Target, the bacterial General stress protein 18: MNTIGILLEDYFDEREVIYPYYRVQEAGFSPLVIGPRPGSFHGKTPFTFEAKVAAEAVRAGDLAGLIVPGGFAPDRMRRHKAMTRLIAEIDARKKPLGAICHAGWALISAGVVKGRRLTGFSSIREDLENAGAIYLDERVVVEGHLVTAQHADDLPAFMQAFLARFD

Starting design, a 75-residue minibinder: SRFGGLSPEELKRKFATEDVEGKFGVVEAFAEQDQLLNAFHHAWLLEVRLPDGSPDFYRAERLEAEIFDRIDAQE

Co-folded model of the target and the binder:
Amino acid sequence: MNTIGILLEDYFDEREVIYPYYRVQEAGFSPLVIGPRPGSFHGKTPFTFEAKVAAEAVRAGDLAGLIVPGGFAPDRMRRHKAMTRLIAEIDARKKPLGAICHAGWALISAGVVKGRRLTGFSSIREDLENAGAIYLDERVVVEGHLVTAQHADDLPAFMQAFLARFD
Amino acid sequence: SRFGGLSPEELKRKFATEDVEGKFGVVEAFAEQDQLLNAFHHAWLLEVRLPDGSPDFYRAERLEAEIFDRIDAQE
């Protein structure tokens, strides 16, 4: 199994999709961009990126791991049960799960944060704590298969930690 | 707003030449004209260029969130 899923919705942070997209390929994985439907989505700018498949059509068993990018896309992702279901199923299978920036919103809606040591963008700290997470003010936090990071400047360390889950 | 009455193209040109406070003013002018995608885009351009963790960085992020909420309410 060689496929790493990357979730996509409108208002994604371009850096937090594009960097992982190529970084997983450098590590020998095939990226699969997963939206609420296949097609074009825009970032925080007019830049667009393509989702190849709908989350409804993706089984967690067919993914080696999952990356949840930030921006404001997680607020849209959390409204789609197929996307939050995929997050929950990846977590339940203990497969590497990476979440950066505001992606914690989608983790909350997937029901995977209670009792977990994690981080995220500072503006959503209260949301994570109210959902029962143990928030650490660190750039990257690793707890088992869950890797979280605060901001796009943390992407190199985030992806190093995420890919190390496969070692 | 001192940027009231400017077209979207004129606002984009003003954004390029204004200092930080002026750039925020342009973003607000976009938002006042209901040019929400332009407002959001330029708020992000501000954030990217500001020192990480500075007061203006968080101000830009907060402005992005406010504009995002308005976009979301219209959809």
């Amino acid at each position: 199994m060689n496929t790493i899923g990357i979730l996509l919705e409108d208002y994604f942070d371009e850096r937090e999709v594009i960097y992982p997209y190529y970084r997983v390929q450098e590590a020998g994985f095939s990226p699969l961009v997963i939206g609420p439907r296949p097609g074009s989505f825009h970032g925080k700018t007019p830049f667009t990126f393509e989702a190849k498949v709908a989350a409804e059509a993706v089984r967690a068993g067919d993914l080696a791991g999952l990356i949840v990018p930030g921006g404001f896309a997680p607020d849209r992702m959390r409204r789609h049960k197929a996307m939050t279901r995929l997050i929950a199923e990846i977590d339940a299978r203990k497969k590497p799960l990476g979440a950066i920036c505001h992606a914690g919103w989608a983790l909350i809606s997937a029901g995977v944060v209670k009792g977990r040591r994690l981080t995220g963008f500072s503006s959503i700290r209260e949301d994570l704590e109210n959902a029962g997470a143990i928030y650490l003010d660190e750039r990257v936090v690793v707890e088992g298969h869950l890797v979280t990071a605060q901001h796009a400047d943390d992407l190199p360390a985030f992806m190093q930690a995420f890919l190390a889950r496969f070692d | 707003s001192r940027f009231g009455g400017l077209s979207p193209e004129e606002l984009k040109r003003k954004f390029a030449t204004e200092d930080v406070e002026g750039k925020f003013g342009v973003v607000e002018a976009f938002a006042e004209q209901d040019q929400l995608l332009n407002a959001f885009h330029h708020a992000w351009l501000l954030e990217v260029r500001l020192p990480d963790g500075s007061p203006d960085f968080y101000r830009a992020e907060r402005l992005e969130a406010e504009i995002f909420d308005r976009i979301d309410a219209q959809e």

The site combines target loops carrying Y11, K44, T45, P46 and F121 with helical residues such as F72, D75, R76 and R79. The binder meets it mainly through helices 3 and 4. Every structure and every effect on binding described here is computed, and none is measured. Each design is made from, and compared with, the best so far, called the reference, which at first is the starting design.

Problem: What does F40Y, in binder helix 3, do to the complex?

Solution: It is a predicted loss. Binder F40 rests against target Y11, K44 and F72, whereas the tyrosine design cannot be placed reliably on the target. The added hydroxyl may be too bulky or too polar for this spot. F40 stays.

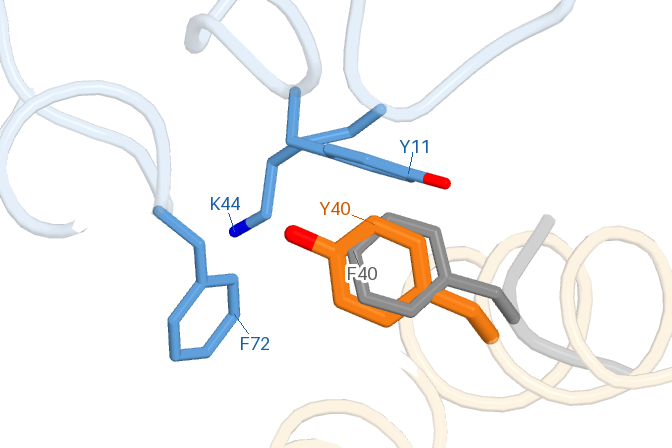
F40Y beside target Y11, K44 and F72, with the old side chain gray, the new one orange and the target's residues blue. In every panel, a dashed line is a polar contact in that particular model; the text goes by what most predictions agree on, which may be fewer bonds.

Problem: How does E61N, in helix 4, fare?

Solution: It is predicted to be tolerated, with no real change. Glutamate and asparagine both lie against target F121, which suggests that this contact needs no negative charge. The reference is unchanged.

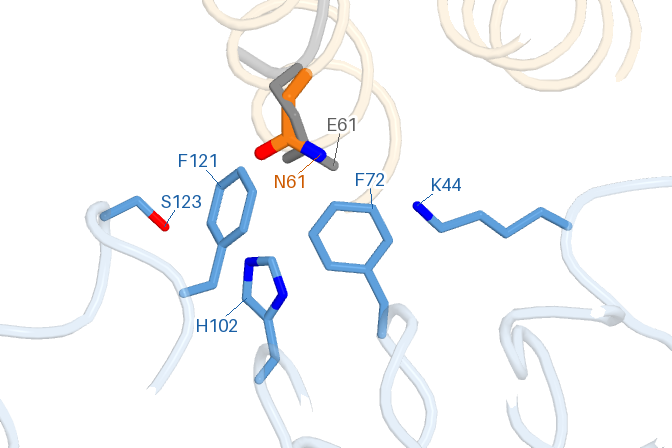
E61N with target K44, F72, H102 and F121.

Problem: What follows from F68Y, in helix 4?

Solution: Predicted binding is much stronger. The ring keeps its contacts with target Y11, F72 and D75, and the tyrosine adds hydrogen bonds to target D75 and R76. The hydroxyl probably helps because polar partners wait at the edge of this aromatic patch. This design becomes the reference.

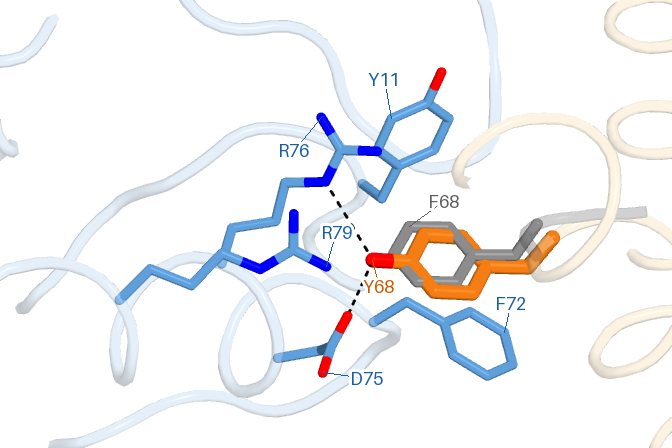
F68Y with target Y11, F72, D75, R76 and R79.

Problem: What happens when V48W in helix 3 is combined with E61M and D72E in helix 4?

Solution: The set is predicted to destabilize the complex. Binder W48 leans on target R15, which valine only grazes. M61 keeps target F121 but lacks the hydrogen bond that E61 makes to target H102 in this reference. Binder E72 holds the salt bridge to target R79, loses the one to R76 and remains near the like charge of target D75.

Elsewhere, binder E47 gains salt bridges to target R15 and K44 while approaching the negative D13. The lost polar bonds may outweigh the new contacts, but no single substitution can be blamed, and none is kept.

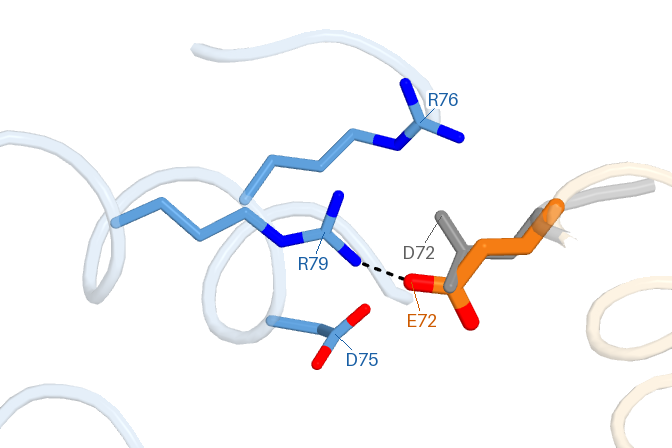
D72E with target D75, R76 and R79.

Problem: Does E61H, in helix 4, make a difference?

Solution: Predicted binding is about the same. Histidine retains the contact with target F121 and gives up the hydrogen bond to target H102, so that bond seems to contribute little. The reference keeps E61.

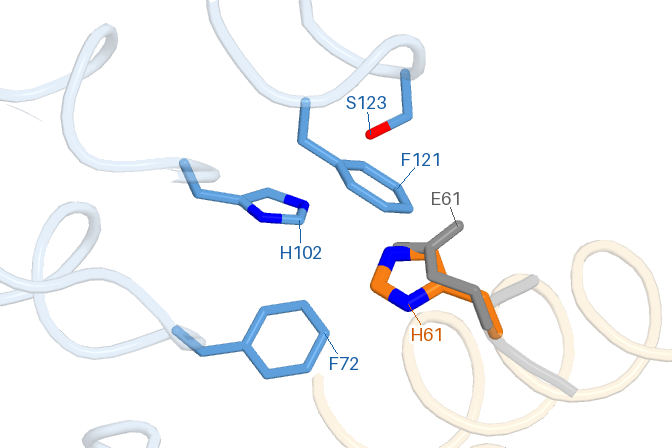
E61H with target F72, H102, F121 and S123.

Problem: What is the combined effect of L37D in helix 3 with E61R and E64V in helix 4?

Solution: It is a large predicted loss. In the reference, binder L37 brushes target Y11, E61 meets target H102 and F121, and E64 forms a salt bridge with target K44 while resting on F72. The new design has no dependable modelled position, so its contacts cannot be read. Removing the partner of K44 is one plausible cause, although all three substitutions alter charge. The set is dropped.

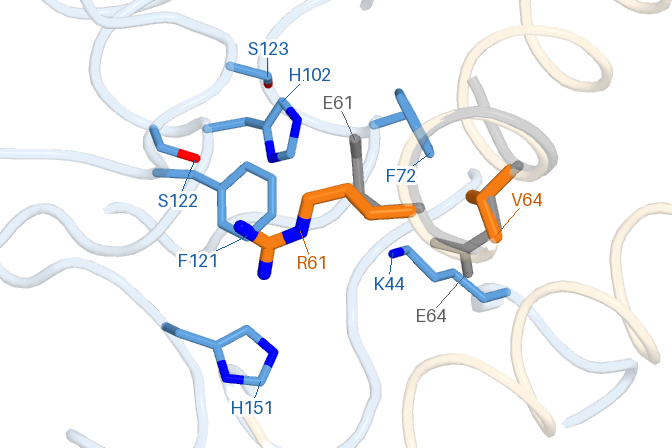
E61R and E64V laid onto the earlier design's pose, with target K44, F72, H102 and F121.

Problem: How does F40L, in helix 3, compare with the reference?

Solution: It gives a large predicted gain. Leucine still touches target Y11 and K44, though no longer F72. Nearby, binder W44 gains a hydrogen bond to target D13 and contact with R15, while binder E47 comes near the like charge of D13. A smaller, flexible hydrophobic side chain may let helix 3 settle better against the target. The reference now carries F40L and F68Y.

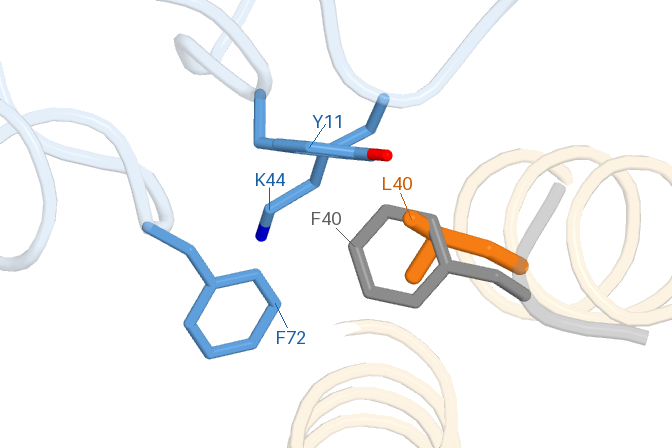
F40L with target Y11, K44 and F72.

Problem: What does L40V do at the same position?

Solution: It is predicted to be severely damaging. Where leucine sits against target Y11 and K44, valine leaves the binder's placement uncertain. Valine is shorter, branches next to the backbone and favors helices less, so it may fail to reach these partners. Taken with phenylalanine and tyrosine, this suggests a narrow preference in size and shape. L40 stays.

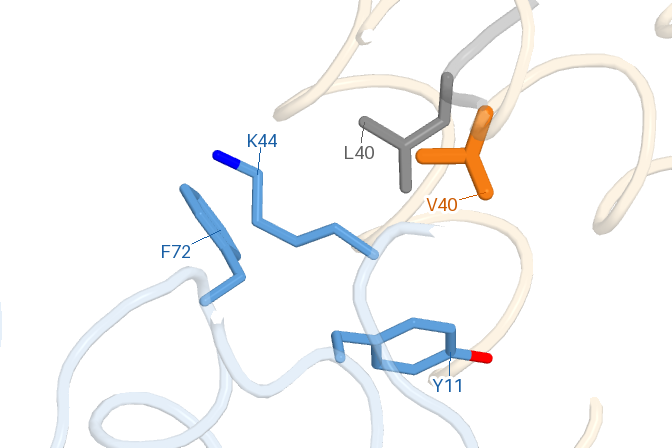
L40V with target Y11, K44 and F72.

Problem: What is the outcome of E64I, in helix 4?

Solution: Predicted binding is far weaker. Isoleucine preserves the contact with target F72 but cannot form the salt bridge to target K44. Binder L40 also loses K44, binder W44 loses its hydrogen bond to target D13, and binder E47 is no longer near D13. The salt bridge thus appears to help hold the neighboring helix in position. E64 is retained.

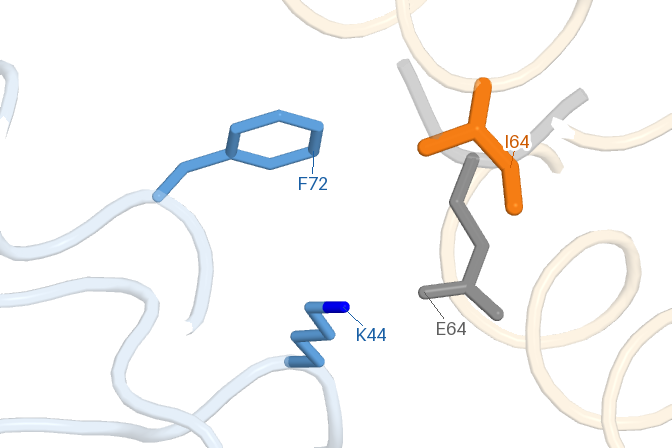
E64I with target K44 and F72.

Problem: How does the complex respond to V48I, in helix 3?

Solution: The substitution is predicted to be neutral. Valine lies against target R15 in this reference, and isoleucine does likewise, so the extra carbon seems to add nothing useful. V48 remains.

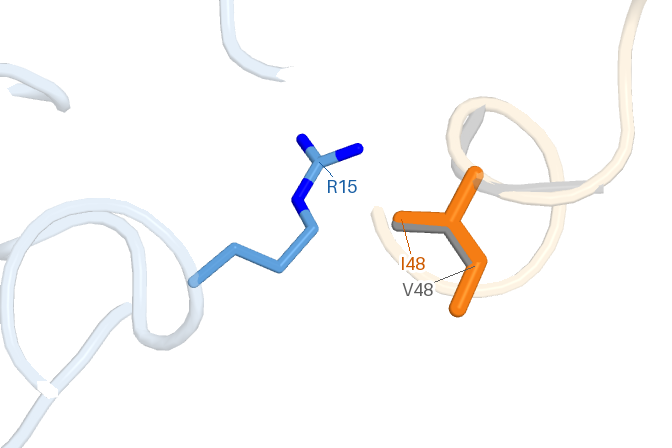
V48I with target R15.

Problem: What comes of L37A and E47K in helix 3 together with F57V in helix 4?

Solution: They are predicted to be damaging. Binder A37 loses a marginal contact with target Y11. K47 escapes the like charge of target D13, but gives up a salt bridge to R15 and puts a positive charge beside target R15 and K44. V57 no longer reaches target F121 and H151 as the phenylalanine ring does.

Binder D52 also loses its hydrogen bond to target H151 and its packing against D153, and binder Y58 leaves F121, although E64 gains packing against K44. Repulsion and lost packing could both contribute. The reference stands.

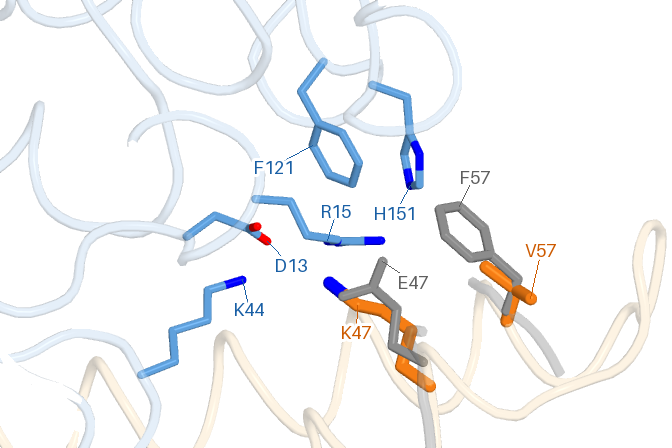
E47K and F57V with target D13, R15, K44, F121 and H151.

Problem: How does a design with Y68W in helix 4 and the loop substitutions D52H and E75W fare?

Solution: It is predicted to destabilize the complex greatly. In the reference, binder D52 forms a salt bridge with target R139 and a hydrogen bond with H151. Binder Y68 hydrogen-bonds to target D75 and R76, and binder E75 engages target Y11 and R76. No trustworthy arrangement emerges once all three are replaced. Tryptophan may be unable to reproduce the bonds of Y68, but its share of the loss is unknown. None is carried forward.

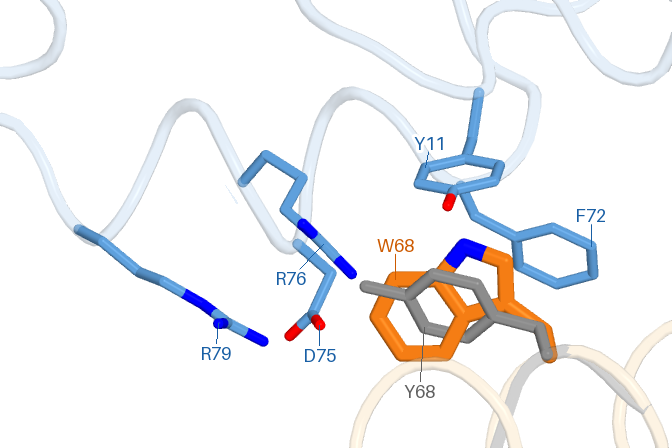
Y68W laid onto the earlier design's pose, with target Y11, F72, D75 and R76.

Problem: What does E61M, in helix 4, do on its own?

Solution: It is predicted to be tolerated, without a gain. Methionine keeps the contact with target F121. Binder E47 acquires a salt bridge to target K44, and binder D52 loses its hydrogen bond to target H151. This hints that the earlier loss with V48W, E61M and D72E involves the other two substitutions, though the reference differs. E61 stays.

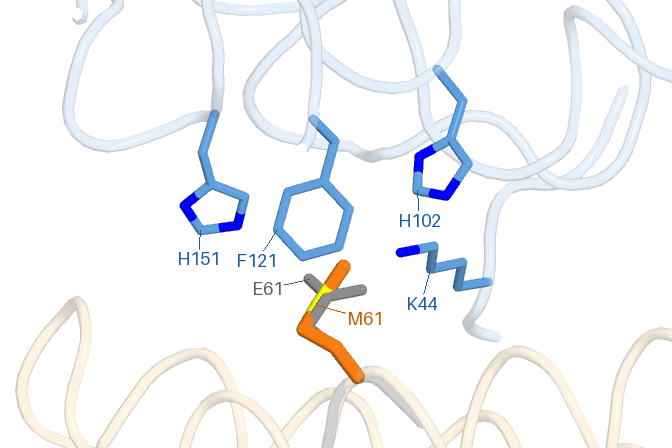
E61M with target K44, H102, F121 and H151.

Problem: What results from H41A and W44F in helix 3 with D52Y in the following loop?

Solution: The combination is predicted to be advantageous. Binder A41 still touches target T45, but loses P46 and a backbone hydrogen bond to K44. Binder F44 gives up target E14 and the hydrogen bond to D13, and nestles against D13, R15, K44 and T45.

Binder Y52 trades aspartate's bonds to target R139 and H151 for packing against both, adds a hydrogen bond to Q150, and removes a negative charge beside target D153. Better packing and less repulsion may outweigh the lost bonds, but the credit belongs to the set. All three enter the reference.

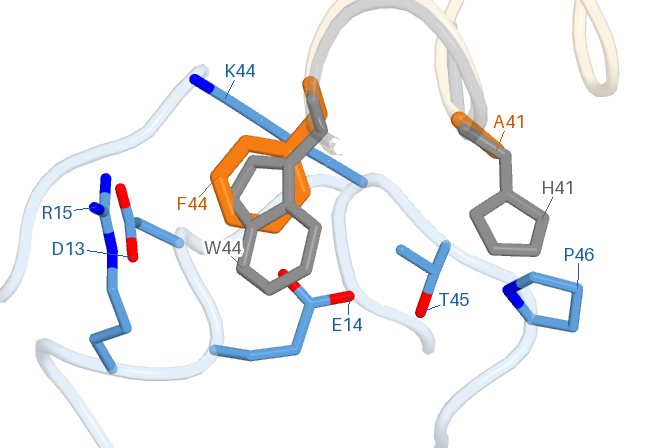
W44F and H41A with target D13, E14, R15, K44, T45 and P46.

Problem: What is the effect of E75D, at the binder's C-terminus?

Solution: Predicted binding is essentially unchanged. The shorter aspartate keeps the salt bridge to target R76 and loses the hydrogen bond to target Y11, which therefore seems dispensable. The reference keeps E75.

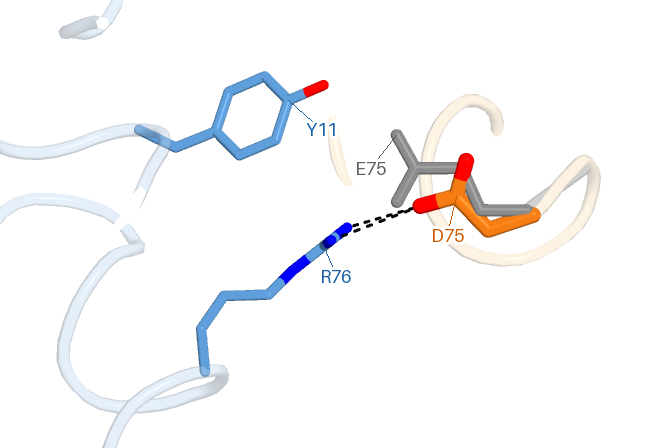
E75D with target Y11 and R76.

The best design overall carries F40L, H41A, W44F, D52Y and F68Y. Its interface is modelled with confidence, and its predicted binding is far stronger than that of the starting design.

Its sequence: SRFGGLSPEELKRKFATEDVEGKFGVVEAFAEQDQLLNALAHAFLLEVRLPYGSPDFYRAERLEAEIYDRIDAQE

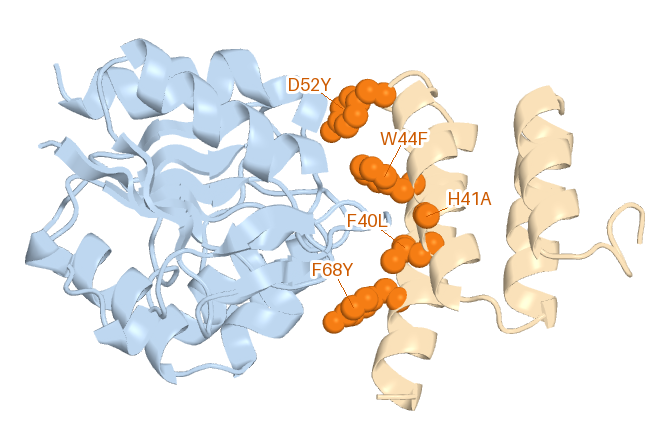
The whole final complex, with the target pale blue, the binder pale orange and the side chains that differ from the start as orange spheres.

Against this target, the predictions favor three binder residues most clearly: leucine at 40 against target Y11 and K44, glutamate at 64 to pair with target K44, and tyrosine at 68 to cover target Y11 and F72 while bonding to D75 and R76. They also favor binder A41, F44 and Y52 as a group. Less direct evidence supports acids at binder 47 and 72, facing the target's arginines, and an aromatic ring at 57 against target F121 and H151.

There is some freedom elsewhere: binder position 61 accepts asparagine, histidine or methionine, 48 accepts isoleucine, and 75 accepts aspartate. The predictions disfavor valine or an aromatic ring at 40 and isoleucine at 64. Lysine at 47, valine at 57 or 64 and tryptophan at 68 also call for caution, although each appears only alongside other substitutions.